# Reading substitutions at an antibody interface with PgeF

The starting design is an antibody Fv that sits across several loops and helices of its target, the peptidoglycan editing factor PgeF from Synechocystis sp. All structures and binding effects here are model predictions, so experiments could show something different.

Target sequence: MTMGDDLWGWQNINGSPYLTCALLAPWPHAFFTRAFYPQLPEQLITYLDPQGKAFRVKQVHGDVTLTATEIGQTPLAPDSTHPPADGIISDAPHQGVWVASADCTPVLIGDLIGKRVAAIHAGWRGTKARIVPKTIDKFLALGSELKDLRVALGPAIAGEVYQVDPWVALEVGQSVQAVQKLATEEQQWDHLSTMVNPPVLPDAEPEKYRLDVRRINQLQLLELGFAQEQIAVAPHCTFQMEELFFSYRRTHTKEVQWSGIVSY

Starting design: VH: QVQLVESGGGVVQPGRSLRLSCAASGFTFSSYTMNWVRQAPGKGLEWVAIIWWDGSEKYYADSVKGRFTISRDNSKNTLYLQMNGLRAEDTAVYYCARDRGYSEETNYFDIWGQGTLVTVSS VL: EIVLTQSPDFQSVTPKEKVTITCRASQSISSILHWYQQKPDQSPKLLIKQASQSFSGVPSRFSGSGSGTDFTLTINSLEAEDAAAYYCHQSWSLPLTFGPGTKVDIK

In silico complex, binder last:
Amino acid sequence: MTMGDDLWGWQNINGSPYLTCALLAPWPHAFFTRAFYPQLPEQLITYLDPQGKAFRVKQVHGDVTLTATEIGQTPLAPDSTHPPADGIISDAPHQGVWVASADCTPVLIGDLIGKRVAAIHAGWRGTKARIVPKTIDKFLALGSELKDLRVALGPAIAGEVYQVDPWVALEVGQSVQAVQKLATEEQQWDHLSTMVNPPVLPDAEPEKYRLDVRRINQLQLLELGFAQEQIAVAPHCTFQMEELFFSYRRTHTKEVQWSGIVSY
Amino acid sequence: QVQLVESGGGVVQPGRSLRLSCAASGFTFSSYTMNWVRQAPGKGLEWVAIIWWDGSEKYYADSVKGRFTISRDNSKNTLYLQMNGLRAEDTAVYYCARDRGYSEETNYFDIWGQGTLVTVSS
Amino acid sequence: EIVLTQSPDFQSVTPKEKVTITCRASQSISSILHWYQQKPDQSPKLLIKQASQSFSGVPSRFSGSGSGTDFTLTINSLEAEDAAAYYCHQSWSLPLTFGPGTKVDIK
Repeated sequence: MTMGDDLWGWQNINGSPYLTCALLAPWPHAFFTRAFYPQLPEQLITYLDPQGKAFRVKQVHGDVTLTATEIGQTPLAPDSTHPPADGIISDAPHQGVWVASADCTPVLIGDLIGKRVAAIHAGWRGTKARIVPKTIDKFLALGSELKDLRVALGPAIAGEVYQVDPWVALEVGQSVQAVQKLATEEQQWDHLSTMVNPPVLPDAEPEKYRLDVRRINQLQLLELGFAQEQIAVAPHCTFQMEELFFSYRRTHTKEVQWSGIVSY
Repeated sequence: QVQLVESGGGVVQPGRSLRLSCAASGFTFSSYTMNWVRQAPGKGLEWVAIIWWDGSEKYYADSVKGRFTISRDNSKNTLYLQMNGLRAEDTAVYYCARDRGYSEETNYFDIWGQGTLVTVSS
Repeated sequence: EIVLTQSPDFQSVTPKEKVTITCRASQSISSILHWYQQKPDQSPKLLIKQASQSFSGVPSRFSGSGSGTDFTLTINSLEAEDAAAYYCHQSWSLPLTFGPGTKVDIK
């Protein structure tokens, strides 16, 4: 069985590697690595679309997604030249939408028919608040159809190394509706820890758990009615793959990598 | 008016405990990461501990790790520092400080309290 | 841990003269360095954030510059009320750290 090679491909610019997803092949896109630091989206977009304009937001670990037009209409965050949000949807051709990450999940979305693309920063806080489902709802409100969407969950901190407090694991897990509707917390814990490919894993330290945020986002998408073939999940761990990615959990430094997708 | 007010300082013997409080007013407390910073008499500033706006992550200076616990109660707009196993070198003015208003990417301290003195002496 | 050093430790300066304080980081911290002023018997106050951005209400005579490992706070024309201790502070990496301080007095 080929592990991820049908969907995930390494590309190279002047010796610097970046990752692409086959589900998003119709759109110029990239999950850039640390090798591109300190380049910003305004520079990085030239590798994807020399005519493109870069759009980004001040990420606040929330649940808000803005269109490119709404970015120009939204008051700026304090100390920033960007409005506060954690997701962006394109609304015209040649718009690059970008998110930064260093353990949180970068999510790229393309609409095969409606032509809109999106980038989402999905950490555990945004995942708990269901930023990805809310962004899908925004695609639908703009006229997209679910069957036409393709979603890539990019490199992030892997569940097997992401230690969290019990309340974090439980509250993020409760963002999955099948979990939320269970009658007791005991049932919720059991479900989260015993399902196939469980999003919550045990930790050697008492009163700690491990949380797979990408798996939770995948479960949220499946509950919305996505087919498995519409969702790609990167196997890459930003914490473990130090040579390729920055990780806030590993170093507690503010370096990030960028992921982006350009509309046509 | 944005304000931070520390309390709970005092004179204690080595090995004893104190709990400091920091009351916040004039801003949305639950939107801000908070820090404790201390200053020994005649010395410079030393960062002690940080807690995220939602309480989800806590980190400590090595000098206090295992002895001090930072916590917050967002419903009461209050930051706490539980100090156990106090030592003479913990003698300092303790400040609470407001950190980044909207993002964990900016850890400068824009509002400071007046400080509360902790003296650890035998 | 990122160590910050400051130079000079102490500086006595004639009013209206220029004051320069340097801060050096033990490794690159990009521009994630901040400057605080602490007057005698007062709490610290933020002057400069992110190396060069003046905080609200800070007199224009204060400016900051630098990136990477070398940073400078400048007081262009010293006023009497500027007699204080000045601290640099990095928030690039945990643990957060301060420089040892620079005391500025009026000559």

Numbering runs sequentially along each chain. Heavy-chain CDR-H2 lies against target W124, R125, W167, Y248 and H252, while CDR-H3 reaches loop residues including target K58, V60, D79 and K254. Light-chain CDR-L3 follows the target loop from H252 to E255, and light-chain K49 forms a salt bridge with target D79.

Each round makes one substitution in the template, the best design so far.

## 1. Light-chain Q to D at position 50

Light-chain Q50, in CDR-L2, has no steady contact with the target. With D in its place, the predicted hold is far looser, and the starting design remains the template.

D50 cannot be placed with confidence, so its contacts are unknown. One possibility is that its negative charge is unwelcome near target D79.

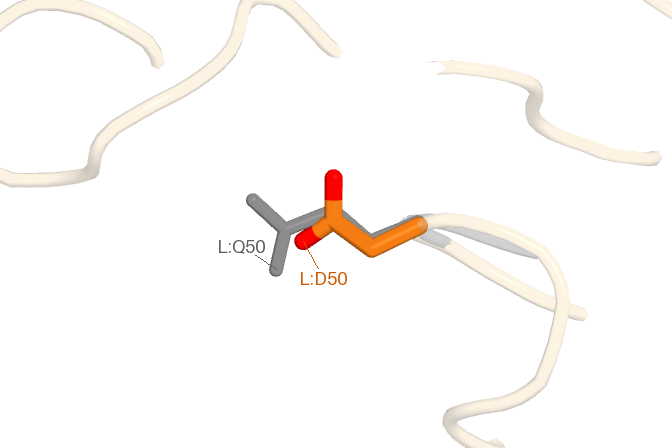
Light-chain Q to D at position 50, with the old binder laid onto the new pose, the old side chain gray and the new one orange; target residues, blue in close-ups, are too distant to appear. The close-ups each come from a single predicted structure, whose polar contacts are dashed; some don't hold up in repeat predictions, and the text doesn't count them.

## 2. Heavy-chain Y to K at position 108

Heavy-chain Y108, in CDR-H3, hydrogen-bonds to target D79. Substituting K probably impairs binding severely, and the template keeps Y.

No reliable pose emerges for K108. Lysine could in principle pair with aspartate, but a flexible charged chain apparently cannot replace the ring and hydroxyl of tyrosine here.

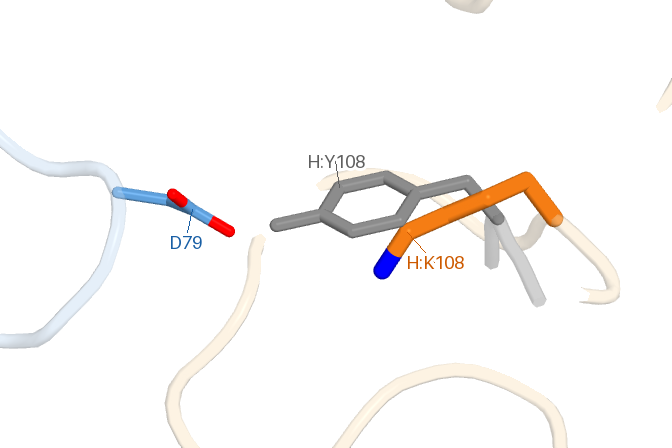
Heavy-chain Y to K at position 108, with target D79.

## 3. Light-chain Q to Y at position 50

Light-chain Q50, still without a steady partner, now becomes Y. The modelled complex strengthens greatly, and this variant becomes the template.

Y50 packs against target D79. Heavy-chain Y102, S103 and E104 also gain contacts with target A77, V60 and R125, respectively. The ring probably fills space that Q and D cannot, helping to seat the neighbouring CDR-H3.

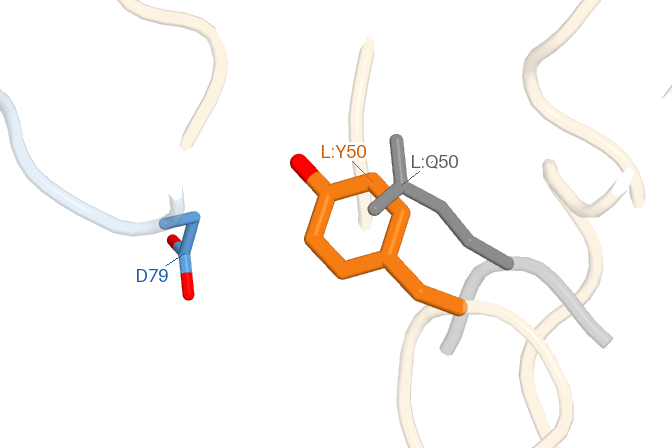
Light-chain Q to Y at position 50, with target D79.

## 4. Light-chain S to Q at position 91

Light-chain S91, in CDR-L3, only grazes target K254. Against the template, the Q variant ranks lower for predicted binding and is set aside.

Q91 makes no more of that contact. Heavy-chain E104 gains a hydrogen bond to target H61, but heavy-chain Y108 and light-chain Y50 both lose their packing against target D79. The longer side chain may disturb its neighbours.

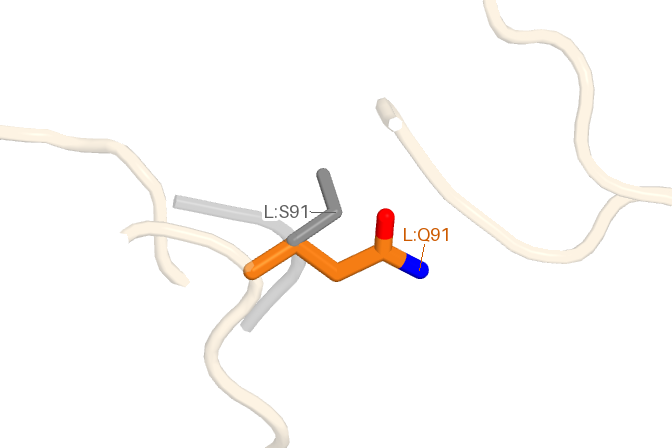
Light-chain S to Q at position 91, with no target residue near enough to draw.

## 5. Light-chain I to M at position 32

Light-chain I32, in CDR-L1, makes only slight contact with target K254 in this template. Changing it to M loosens the predicted hold, so I stays.

M32 rests against K254, and the light-chain S91 backbone gains a hydrogen bond to that lysine. However, heavy-chain Y108 stops packing against target D79, a loss that may outweigh the local gains.

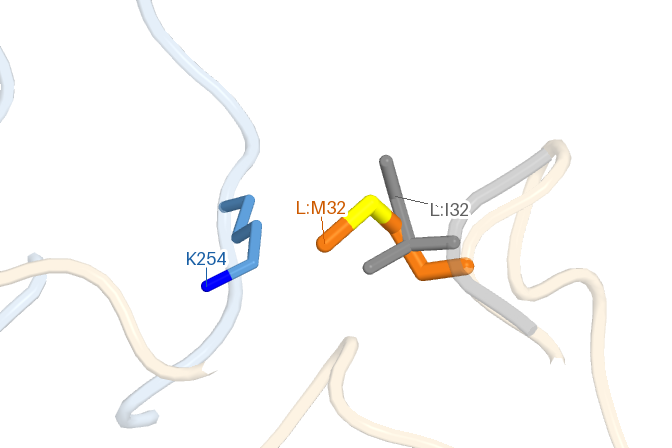
Light-chain I to M at position 32, with target K254.

## 6. Light-chain I to Y at position 32

The same light-chain I32, brushing target K254, becomes Y. This probably makes little difference to binding, and the template is unchanged.

Y32 shows the gains and the loss seen with M, plus a hydrogen bond from heavy-chain E104 to target H61. A ring may suit the lysine better than methionine does, just enough to break even.

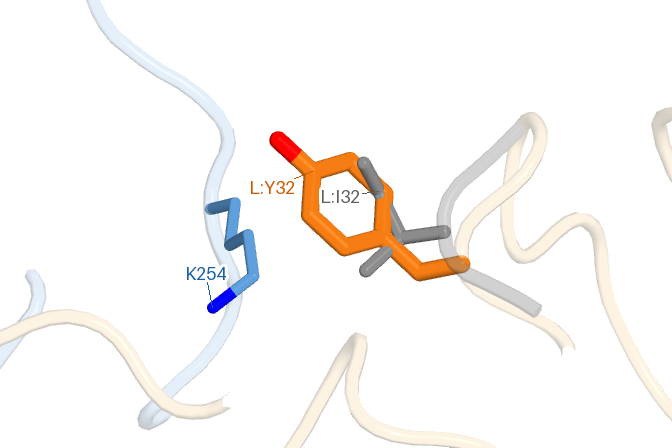
Light-chain I to Y at position 32, with target K254.

## 7. Light-chain I to W at position 32

Next, W replaces light-chain I32 at its marginal contact with target K254. Owing to this substitution, the computed complex strengthens, and W32 enters the template.

W32 lies against K254 and brings the same two hydrogen bonds as Y, while heavy-chain Y108 keeps its packing against target D79. Broad aromatic faces suit both the hydrocarbon stem and the charge of lysine, and tryptophan seems to supply one without a cost elsewhere.

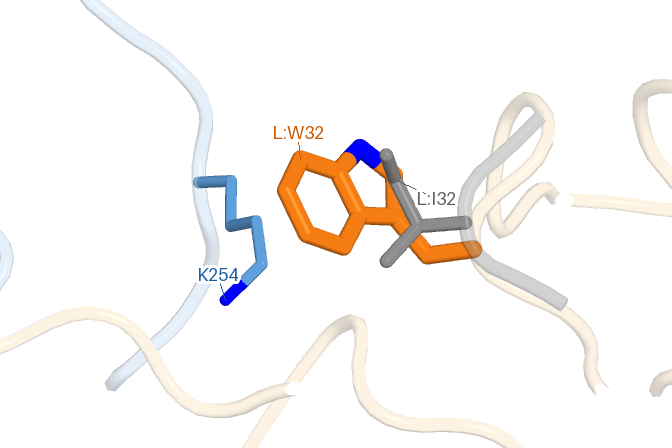
Light-chain I to W at position 32, with target K254.

## 8. Heavy-chain S to L at position 103

Heavy-chain S103, in CDR-H3, packs against target V60 and hydrogen-bonds to its backbone and to target H61. The L variant ranks below the template for predicted binding and is dropped.

L103 still touches V60 but makes neither hydrogen bond. Heavy-chain Y102 loses target P84, although light-chain W92 gains a backbone hydrogen bond with target K254. Leucine seems to give up polar contacts without enough in return.

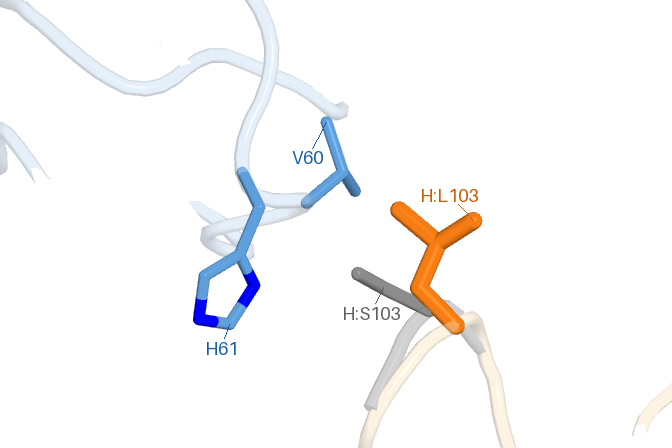
Heavy-chain S to L at position 103, with target V60 and H61.

## 9. Heavy-chain T to D at position 106

Heavy-chain T106, in CDR-H3, hydrogen-bonds to target K254 through both backbone and side chain. With D, the expected hold is much looser, so T is retained.

D106 instead forms a salt bridge with target K58. Heavy-chain R100 ends up near that like-charged lysine, and heavy-chain Y102 loses target K58, P78 and P84. The new charge probably pulls the loop out of position, which added packing in CDR-H2 does not offset.

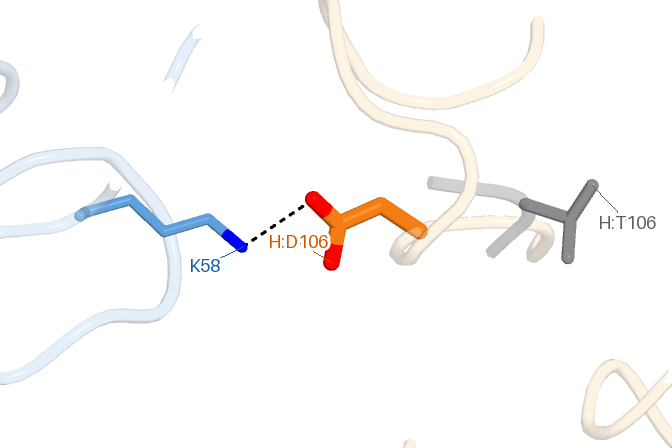
Heavy-chain T to D at position 106, with target K58 and the old binder laid onto the new pose.

## 10. Heavy-chain S to W at position 56

Heavy-chain S56, in CDR-H2, sits against target W124 and W167 and hydrogen-bonds to target R125. Substituting W probably leaves binding about the same, and the template keeps S.

W56 touches both tryptophans but loses the hydrogen bond. Among other shifts, heavy-chain E57 moves its salt bridge from target R249 to R125. The extra bulk appears merely to trade contacts.

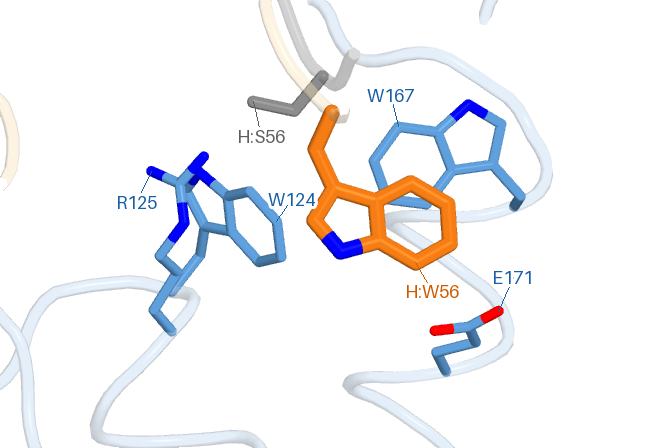
Heavy-chain S to W at position 56, with target W124, R125, W167 and E171.

## 11. Heavy-chain S to P at position 103

Heavy-chain S103, with its hydrogen bonds to target V60 and H61, now becomes P. The complex is predicted to strengthen, and P103 is carried forward.

P103 packs against target R125, and heavy-chain E104 meets target Y248. Heavy-chain W53 loses R125, and heavy-chain Y102 loses target P78 and P84. Like leucine, proline gives up the serine's hydrogen bonds, so contacts alone do not explain the gain. Its constrained backbone may favor a loop shape that fits.

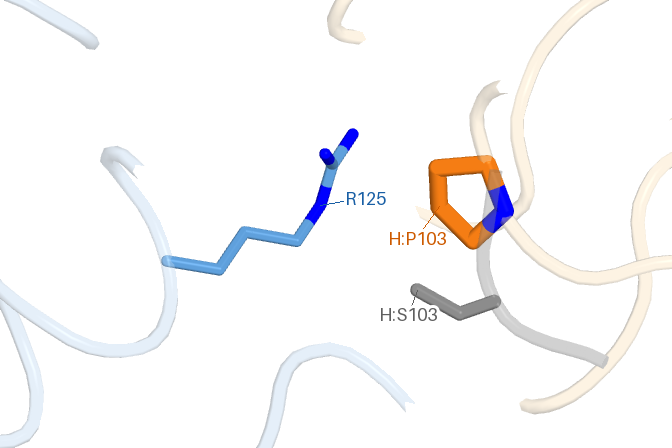
Heavy-chain S to P at position 103, with target R125 and the old binder laid onto the new pose.

## 12. Heavy-chain E to Q at position 57

Heavy-chain E57, in CDR-H2, forms a salt bridge with target R249. The Q variant ranks about level with the template for predicted binding and is not adopted.

Q57 scarcely reaches R249, while light-chain K49 gains packing against target D79. The salt bridge may contribute little, or the new packing may compensate.

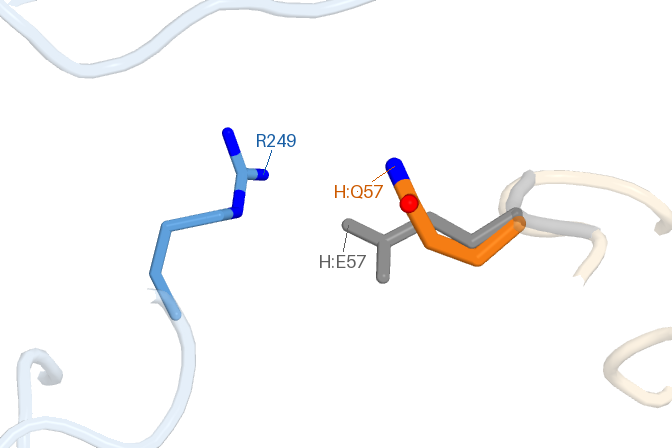
Heavy-chain E to Q at position 57, with target R249.

## 13. Light-chain W to D at position 92

Light-chain W92, in CDR-L3, lies across target T253, K254 and E255. With D, the modelled hold is neither clearly tighter nor looser, so W stays.

The D92 backbone hydrogen-bonds to K254, and heavy-chain P103 picks up target H61. These gains may balance the lost ring.

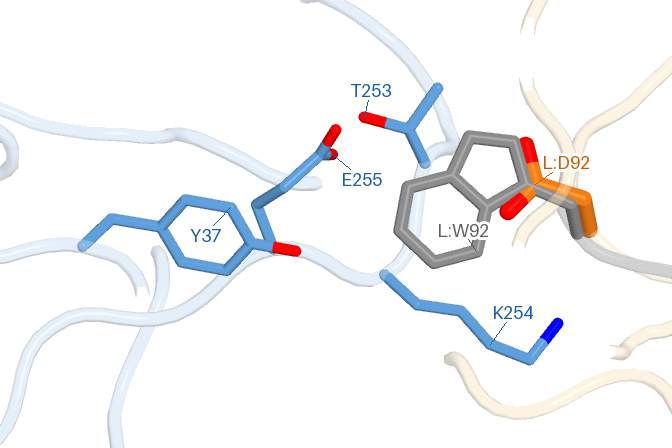
Light-chain W to D at position 92, with target Y37, T253, K254 and E255.

## 14. Heavy-chain Y to H at position 59

Heavy-chain Y59, in CDR-H2, packs against target H252 and hydrogen-bonds to it. Substituting H probably has little effect on binding, and the template stands.

H59 only skims H252, while heavy-chain E57 exchanges its salt bridge with target R249 for a hydrogen bond to target Y248. This region seems able to absorb rearrangement.

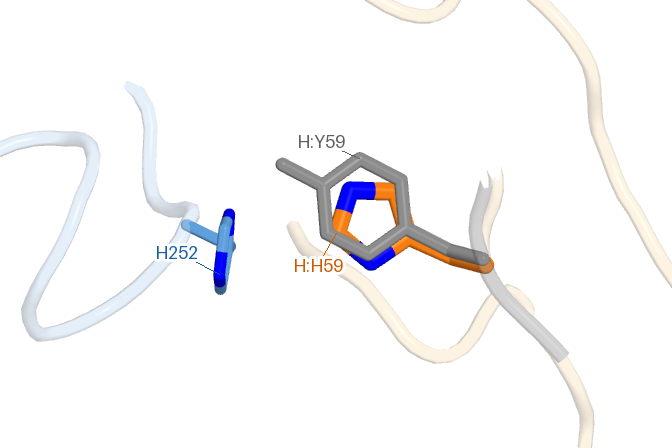
Heavy-chain Y to H at position 59, with target H252.

## The resulting design and what PgeF favors

The best design comes from round 11 and combines light-chain Y50, light-chain W32 and heavy-chain P103. It ranks far above the start for predicted binding, and its interface is modelled with confidence.

Final design: VH: QVQLVESGGGVVQPGRSLRLSCAASGFTFSSYTMNWVRQAPGKGLEWVAIIWWDGSEKYYADSVKGRFTISRDNSKNTLYLQMNGLRAEDTAVYYCARDRGYPEETNYFDIWGQGTLVTVSS VL: EIVLTQSPDFQSVTPKEKVTITCRASQSISSWLHWYQQKPDQSPKLLIKYASQSFSGVPSRFSGSGSGTDFTLTINSLEAEDAAAYYCHQSWSLPLTFGPGTKVDIK

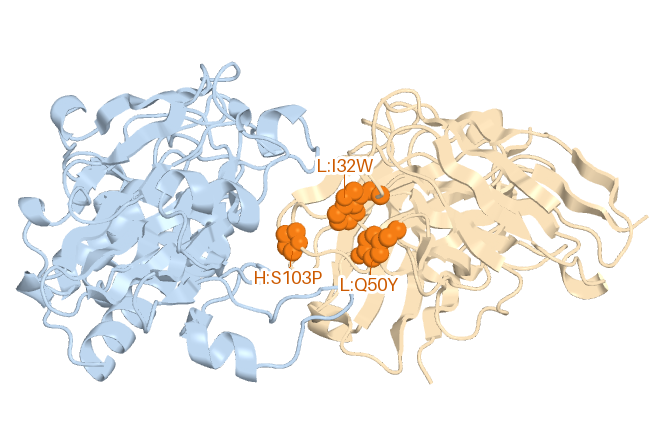
The whole final complex, with the target pale blue, the binder pale orange and side chains that differ from the start as orange spheres.

The predictions favor an interface built around target D79 and K254. At D79, they favor tyrosines at light-chain 50 and heavy-chain 108, alongside the light-chain K49 salt bridge. At K254, they favor tryptophan at light-chain 32 and the neutral, hydrogen-bonding heavy-chain T106. Proline suits heavy-chain 103, and a small serine suits light-chain 91.

Heavy-chain 56, 57 and 59 and light-chain 92 each tolerate the one alternative tried. The salt bridges from heavy-chain D54 to target R125 and heavy-chain E105 to target K58 appear in both the starting and final designs, but their importance is untested.

The predictions argue against acids at light-chain 50 or heavy-chain 106, lysine at heavy-chain 108 and leucine at heavy-chain 103. They also give no reward for contact with target K254 that comes at the expense of packing around target D79.